# Working through the interface of a minibinder for NADH-quinone oxidoreductase subunit C

We began with a 63-residue minibinder resting its second and third helices against the target, subunit C of NADH-quinone oxidoreductase from Bacillaceae.

Here is the target sequence: MSEHLLNLVKETIQNQHGEEAVEEADMNFEKPFITIWSEHWTHSLAETLRDGDEFRFDFLSCLTGVDYEEHMEVVYNFYSFPHDQYLYLKVKTPRTSPSVISVQPLWKTANWHEREAYDLLGINFSGHPNLKRILLQDEWEGHPLRKDYVTDKKAMGLE

And here is the starting design: MDRERIYEKAKKELEKRGYKMRLTLETFKEMMEEANEMFEAISKYPGYEEAIVMFFVNLLSKR

Co-folded model of the target and the binder:
Amino acid sequence: MSEHLLNLVKETIQNQHGEEAVEEADMNFEKPFITIWSEHWTHSLAETLRDGDEFRFDFLSCLTGVDYEEHMEVVYNFYSFPHDQYLYLKVKTPRTSPSVISVQPLWKTANWHEREAYDLLGINFSGHPNLKRILLQDEWEGHPLRKDYVTDKKAMGLE
Amino acid sequence: MDRERIYEKAKKELEKRGYKMRLTLETFKEMMEEANEMFEAISKYPGYEEAIVMFFVNLLSKR
Repeated sequence: MSEHLLNLVKETIQNQHGEEAVEEADMNFEKPFITIWSEHWTHSLAETLRDGDEFRFDFLSCLTGVDYEEHMEVVYNFYSFPHDQYLYLKVKTPRTSPSVISVQPLWKTANWHEREAYDLLGINFSGHPNLKRILLQDEWEGHPLRKDYVTDKKAMGLE
Repeated sequence: MDRERIYEKAKKELEKRGYKMRLTLETFKEMMEEANEMFEAISKYPGYEEAIVMFFVNLLSKR
């Protein structure tokens, strides 16, 4: 079942965006993982994953931003209650001006995860209806989980 | 769906993991209402309550 799902998602992405669109497709602890670049993460693909009869990913259980120094990723943990199946989608974005589409219109719960990733890493989610920092009244400068984040030590003369 | 029970379960799990529950019950209920259609759609499946609890635990334990 899970390897069938992996192949089906891979083929779906490749049919929409070309064979080279899939950077990685593999199984991790019996759960499919697929990696693509942000230019291939489109609303059409997202709609296919949510609404396609063979996919039906009706629940986004987690959305996580990750900073790998050379690029950033947004990792989506999708679950389908109708099919009892999982998909991990990793979307790579350049570290400079990192941006992916917002999936909030399709999975309303993405609202809060996307705001968190924006707040902590500075990843833009294009089309988000209200992309604001989610941390309590923090007027925090910068995005503290970026690997290039510093407490402004040079400005304070601590170096 | 018992939103207060879900809130308390999420709070307990966060505290077990060393995190403070940052949401008031009232803010939590507003968030549940904002995504109500999605949460209600899954409520007919076994395991839905734990899925919602873990959604909030995952959301609130990233600090």

Every structure and every change in binding that I describe came from a computer model judging predicted interfaces, and nothing was measured.

Let's first see how the binder sat. On its second helix, Met31, Glu34 and Ala35 gathered around the target's Trp112, and Glu34 hydrogen-bonded to the neighbouring Asn111. Further along, Met38 lay against the target's Phe59, Trp107 and Thr109, Phe39 against Thr109, and Ile42 against Phe59 and Phe81. In the following loop, the binder's Tyr45 covered the target's Phe81 and Pro82.

From the binder's third helix, Ala51 met the target's Phe59, while Phe55 and Leu59 both reached the target's Trp112 and His113. Beyond that helix, the binder's Lys62 hydrogen-bonded to the target's Thr64, His113 and Leu63 backbone, and formed a salt bridge with Glu116.

A script chose the mutations, all of them in the binder. Each variant was built on, and compared with, the best design so far, which I'll call the reference.

## 1. Ile42 to Phe

Changing Ile42 to Phe was predicted to be strongly deleterious. In the reference, this second-helix isoleucine nestled against the target's Phe59 and Phe81. Another ring might seem a natural partner for those two, yet the model could no longer place the binder with confidence. Phenylalanine is larger and flatter than isoleucine, so it may simply not have fitted. We kept the starting design.

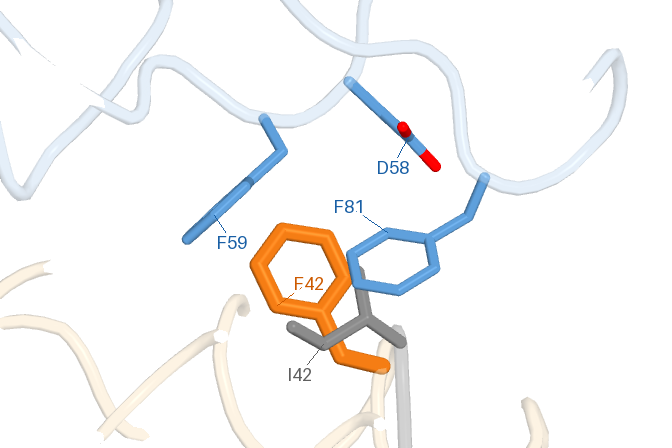
Ile42 to Phe beside the target's Asp58, Phe59 and Phe81, with the old side chain in gray, the new one in orange and target residues in blue. Throughout, dashed lines are the polar contacts of just the one model drawn; the text follows the consensus of the predictions, so the two can differ.

## 2. Phe39 to Arg

With Phe39 to Arg, computed binding went down sharply. The original ring, on the second helix, leaned on the target's Thr109, whereas the variant had no reliable docking position to inspect. My guess is that a long, charged side chain, which is costly to take out of water, was a poor substitute for that nonpolar surface. Phe39 stayed.

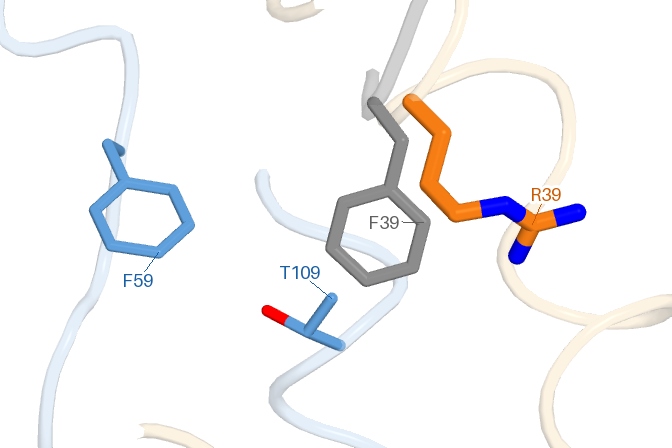
Phe39 to Arg, shown with the target's Phe59 and Thr109.

## 3. Ala35 to Tyr and Phe55 to Tyr

Together, Ala35 to Tyr and Phe55 to Tyr gave a large predicted loss. On the second helix, the small Ala35 had touched only the target's Trp112. Tyr35 also spread over Lys108 and Thr109 and hydrogen-bonded to Asn111 and Trp112. On the third helix, Tyr55 found a hydrogen bond to the target's Thr109 backbone but gave up the phenylalanine's contacts with Ser61 and Trp112.

Meanwhile, the binder's Glu34 lost its hold on the target's Asn111 and Trp112. The added bulk may have crowded out existing interactions, though we can't say which tyrosine was responsible. Notice that new hydrogen bonds did not guarantee a better design. Neither mutation was kept.

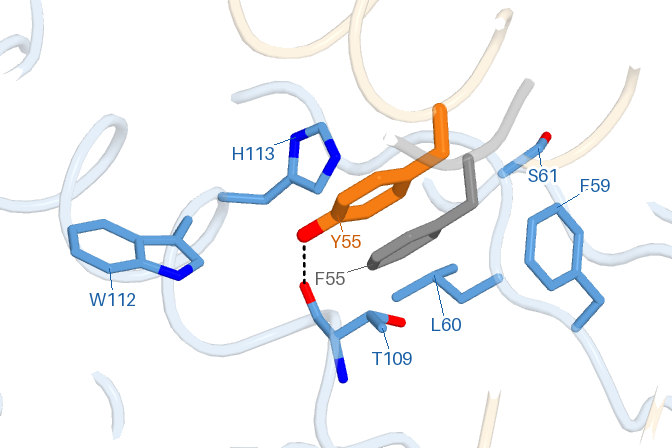
Phe55 to Tyr among the target's Ser61, Thr109, Trp112 and His113.

## 4. Ile42 to Thr and Phe55 to His

The variant combining Ile42 to Thr with Phe55 to His was far inferior by the score. Ile42 had faced the target's Phe59 and Phe81, and Phe55 had spanned its Ser61, Thr109, Trp112 and His113. Both replacements were smaller and more polar, and no trustworthy arrangement of the complex emerged. Weaker hydrophobic packing is a plausible reason, at either site or both. The reference stood.

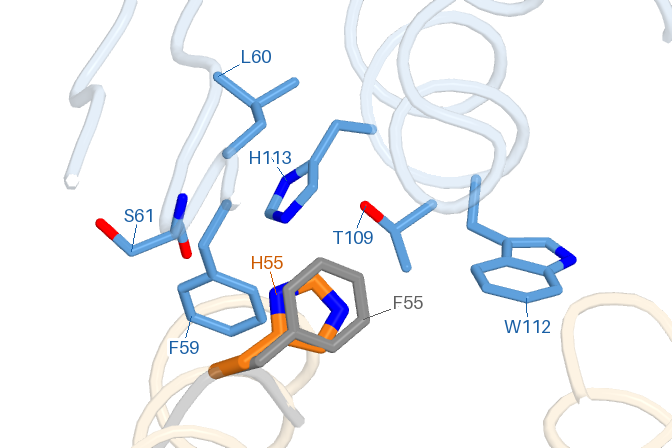
Phe55 to His, with the variant laid onto the earlier design's pose near the target's Ser61, Thr109, Trp112 and His113.

## 5. Glu34 to His and Asn58 to Phe

Glu34 to His, paired with Asn58 to Phe, was expected to reduce affinity greatly. Glu34 had hydrogen-bonded to the target's Asn111 and lain against Trp112, while Asn58, on the third helix, only grazed the target's Ser61 and Cys62. The model was unsure where this variant would sit. Histidine may have been unable to replace the carboxylate, or the new phenyl ring may have been too bulky. We left both mutations behind.

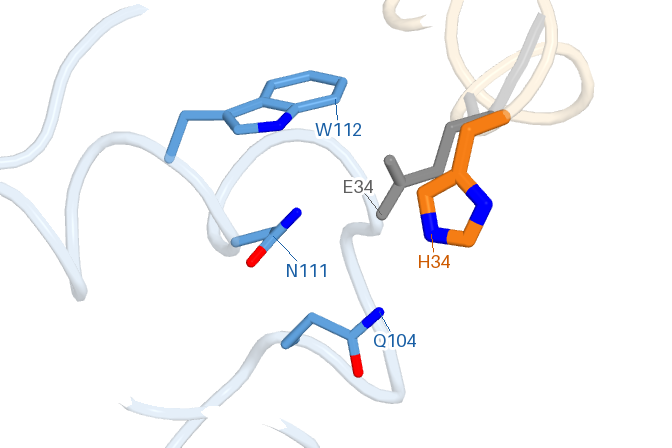
Glu34 to His, with the variant superimposed on the earlier design's pose beside the target's Gln104, Asn111 and Trp112.

## 6. Leu59 to Ala

Trimming Leu59 to Ala was predicted to be deleterious. From the third helix, the leucine had pressed against the target's Trp112 and His113. Alanine fell short of the tryptophan and only brushed the histidine. That suggests this position needed enough nonpolar length to reach those rings, and the leucine remained.

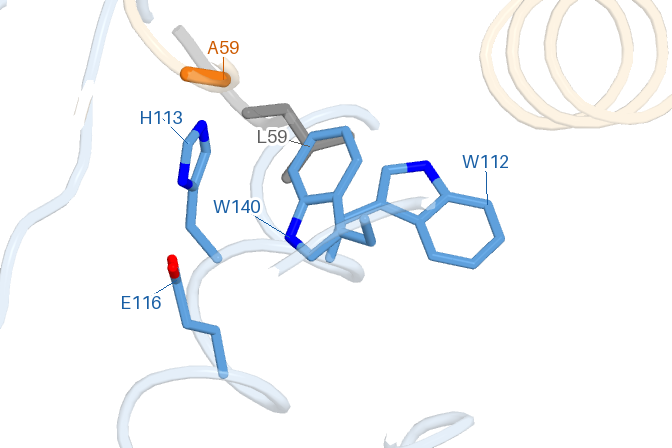
Leu59 to Ala opposite the target's Trp112, His113, Glu116 and Trp140.

## 7. Arg22 to Glu

Arg22 to Glu was predicted to be neutral. This loop arginine had only skimmed the target's Leu135, and the glutamate made similarly faint contact with Trp140 and Glu141. Elsewhere, the binder's Met31 and Leu59 picked up the target's Trp140, while Phe55 let go of Ser61. Even a reversal of charge seemed to matter little this far out on the rim. With no clear gain, the mutation was not carried forward.

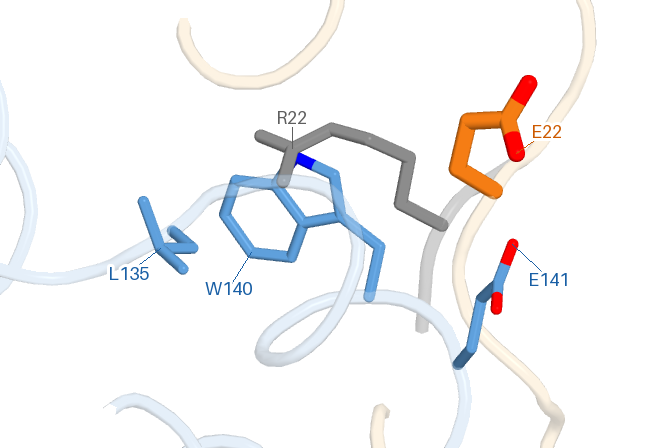
Arg22 to Glu near the target's Leu135, Trp140 and Glu141.

## 8. Met31 to Gln

Computed binding went down when we changed Met31 to Gln. Both side chains, on the second helix, touched the target's Trp112, but in the variant the binder's Glu34 no longer lay against that ring. An amide is probably a poorer cover for tryptophan than methionine's nonpolar, polarizable end, and it may have disturbed its neighbour too. We held on to Met31.

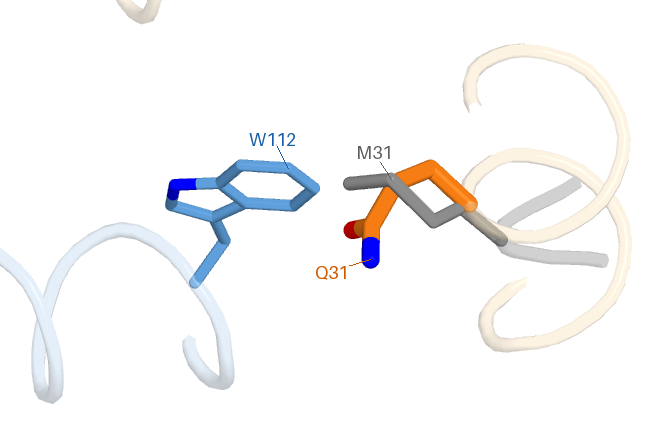
Met31 to Gln next to the target's Trp112.

## 9. Met38 to Gln

Met38 to Gln brought a predicted gain. The methionine had rested on the target's Phe59, Trp107 and Thr109. Glutamine kept the Trp107 contact and traded the other packing for hydrogen bonds to the backbone of Lys108 and Thr109.

Compare this with position 31. The substitution was the same, on the same helix, but here the amide found partners. It seems this part of the target offered backbone groups that methionine could not satisfy. The Gln38 variant became the reference.

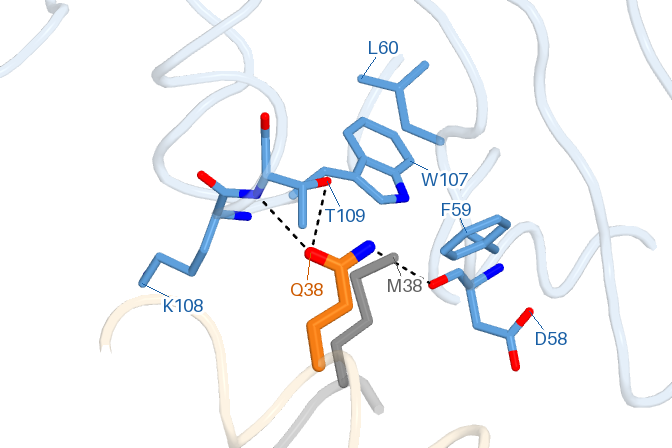
Met38 to Gln with the target's Phe59, Trp107, Lys108 and Thr109.

## 10. Phe39 to Tyr and Ile42 to Ala

Phe39 to Tyr with Ile42 to Ala was far inferior to the new reference by the score. Tyr39 still met the target's Thr109, as the phenylalanine had, but Ala42 retained only Phe81 and lost Phe59. The binder shifted, pulling its Ala35 off the target's Trp112 and breaking Gln38's hydrogen bond to the Thr109 backbone. A gap left by the isoleucine could account for that, although the added hydroxyl may also have contributed. The pair was dropped.

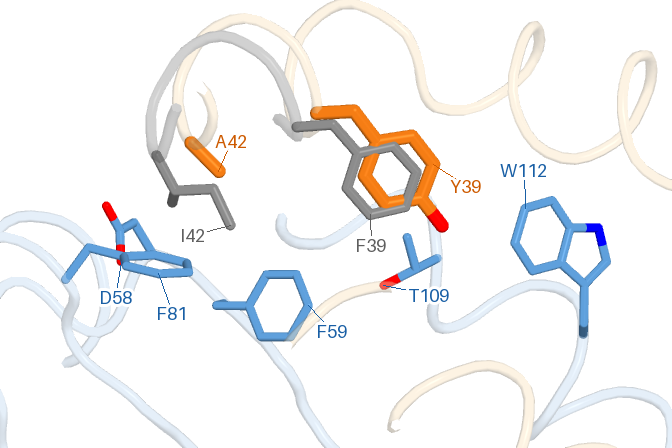
Phe39 to Tyr and Ile42 to Ala facing the target's Phe59, Phe81, Thr109 and Trp112.

## 11. Gln38 to Lys

Gln38 to Lys was expected to reduce affinity sharply. Glutamine had lain on the target's Trp107 and bonded to the Lys108 and Thr109 backbone, but with lysine the model settled on no convincing complex. Lysine can donate hydrogen bonds but cannot accept them, and it would bring positive charge close to the target's Lys108. Either might have hurt, and Gln38 remained in the reference.

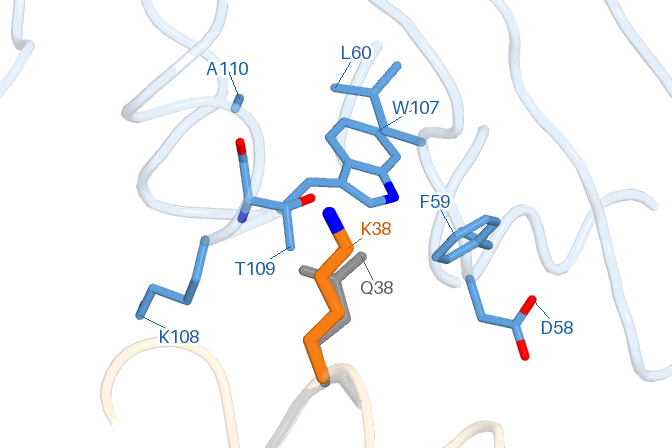
Gln38 to Lys, with the variant placed on the earlier design's pose by the target's Trp107, Lys108 and Thr109.

## 12. Asn58 to Gln

Asn58 to Gln left computed binding essentially unchanged. In the current reference, this third-helix asparagine rested against the target's Cys62, and glutamine did the same. The site apparently had room for a slightly longer amide without offering it anything new. We stayed with asparagine.

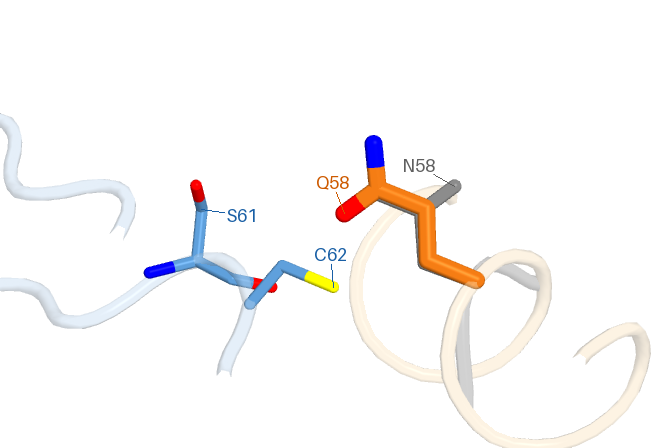
Asn58 to Gln alongside the target's Ser61 and Cys62.

## 13. Tyr45 to Ala

For Tyr45 to Ala, the result was a large predicted loss. The tyrosine had reached from a binder loop onto the target's Phe81 and Pro82, and without it the binder's placement became uncertain. Aromatic rings pack well against both phenylalanine and proline, and a methyl group covers far less surface. I infer that Tyr45 anchored this end of the interface, and it was retained.

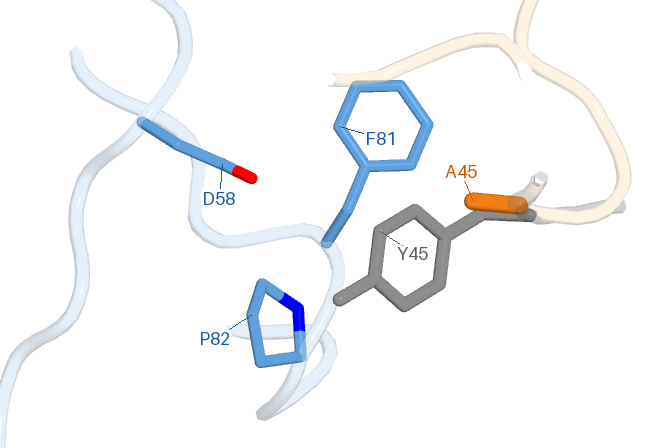
Tyr45 to Ala near the target's Asp58, Phe81 and Pro82.

## 14. Ile42 to Arg and Leu59 to Phe

Making Ile42 to Arg and Leu59 to Phe together was predicted to be highly deleterious. In the reference, Ile42 sat against the target's Phe59 and Phe81, and Leu59 against its Trp112, His113 and Trp140. The variant yielded no dependable binding geometry. Charge in the first patch could have been costly, as could extra bulk in the second, so we can't judge the phenylalanine alone. The reference did not change.

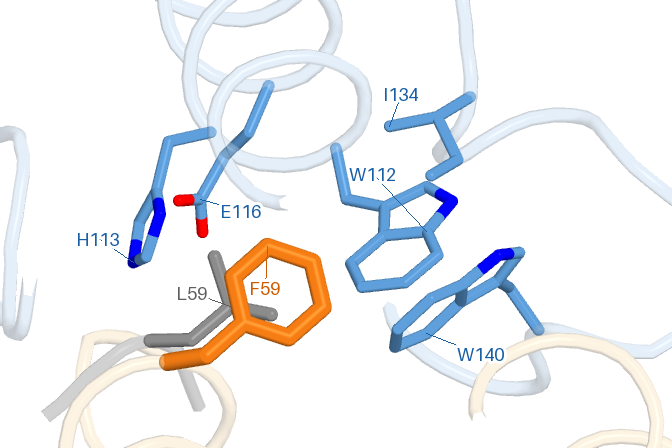
Leu59 to Phe among the target's Trp112, His113, Ile134 and Trp140.

## 15. Leu59 to Lys

Leu59 to Lys sent computed binding a long way down. Like leucine, lysine touched the target's Trp112 and His113, but it lost Trp140 and formed a salt bridge with Glu116. The binder moved, and its Glu34 gained a hydrogen bond to the target's Trp112. However, the binder's Lys62 lost its bond to the target's Leu63 backbone and its packing against Glu116.

The new lysine may have competed with Lys62 for the same glutamate. Taken with the alanine result, this suggests that position 59 suited a side chain both sizeable and nonpolar. We kept leucine.

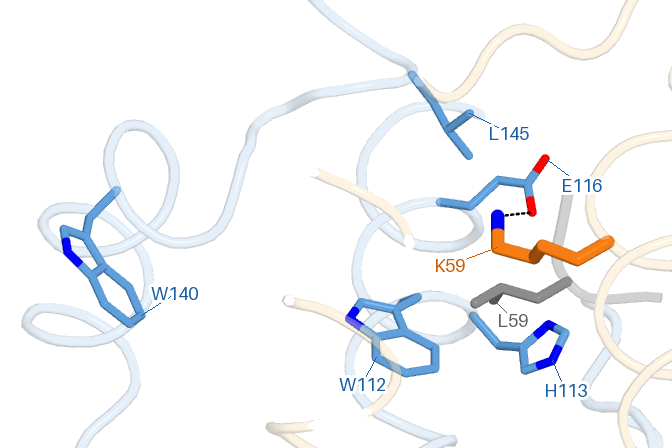
Leu59 to Lys with the target's Trp112, His113, Glu116 and Trp140.

## 16. Gln38 to Glu and Phe55 to Leu

Gln38 to Glu together with Phe55 to Leu was predicted to be beneficial. Glu38 preserved the contact with the target's Trp107 and the hydrogen bond to the Lys108 backbone, though not the bond to Thr109. Leu55 kept the target's Thr109 and Trp112, released Ser61 and His113, and gained Phe59. Around them, the binder's Phe39 and Phe56 came to rest on the target's Trp112, and Glu34 hydrogen-bonded to it.

Perhaps the smaller leucine let the helices close around that tryptophan, or perhaps negative charge suited the neighbourhood of the target's Lys108. Neither mutation was tested alone, so the credit belongs to the pair. Both went into the new reference.

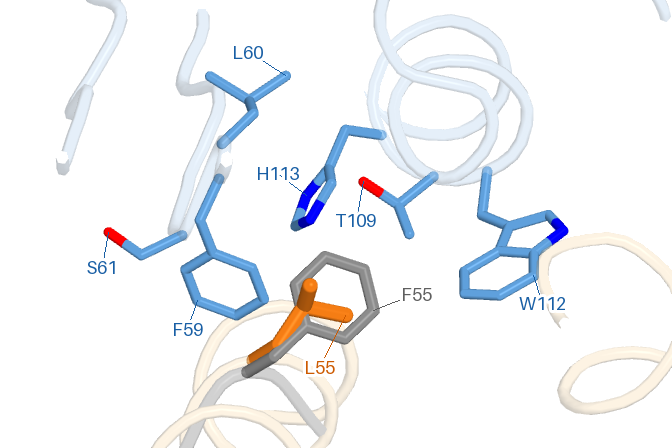
Phe55 to Leu amid the target's Phe59, Ser61, Thr109, Trp112 and His113.

## 17. Thr27 to Ile

Thr27 to Ile produced a large predicted loss. Neither residue, on the second helix, made lasting contact with the target, yet the binder changed position. Its Ala35, Phe39 and Leu55 all came away from the target's Trp112, while Glu34 gained packing on Asn111 and Lys62 a hydrogen bond to His113. Direct contacts don't explain why it moved, though an effect on the binder's own fold is possible. Thr27 stayed.

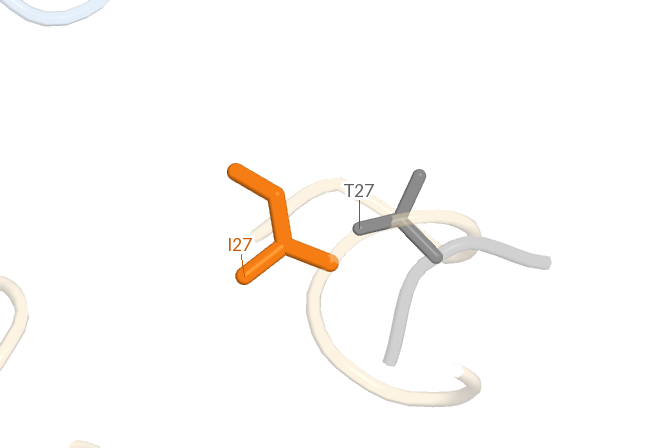
Thr27 to Ile, with the old binder laid onto the new pose and no target residue close enough to be drawn.

## What the predictions favor for this target

The best design overall was variant 16, far superior to the start by the score and with a confidently predicted interface. It differed from the start only by Met38 to Glu, reached by way of glutamine, and Phe55 to Leu.

Here is its sequence: MDRERIYEKAKKELEKRGYKMRLTLETFKEMMEEANEEFEAISKYPGYEEAIVMLFVNLLSKR

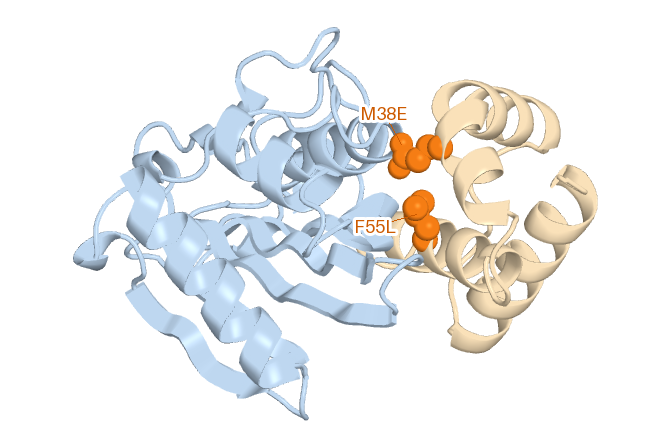
The whole final complex, with the target in pale blue, the binder in pale orange and the side chains that differ from the start as orange spheres.

So what should you take away? The predictions favored a close, mostly nonpolar fit around the target's Trp112, supplied by the binder's Met31, Ala35, Phe39, Leu55, Phe56 and Leu59. Over the target's Phe59, Phe81 and Pro82, they favored a branched hydrophobic residue at binder position 42 and an aromatic one at 45, with Tyr48 and Ala51 alongside.

Polar groups appeared to suit places where they had partners. The binder's Glu34 bonded to the target's Asn111 and Trp112, and its Lys62 to Glu116 and the Leu63 backbone. Position 38 did well with a side chain that could bond to the target's Lys108 backbone, whether glutamine or, in company with Leu55, glutamate. Positions 22 and 58 tolerated the single changes tried there.

The predictions argued against positive charge at binder positions 38, 39 and 59, an amide at 31, a phenyl ring at 42, and cutting 45 or 59 back to alanine. They also warned against assuming that a residue away from the interface, such as Thr27, was free to change. Above all, they favored keeping the packing around the target's aromatic rings intact, and a new hydrogen bond or salt bridge did not make up for disturbing it.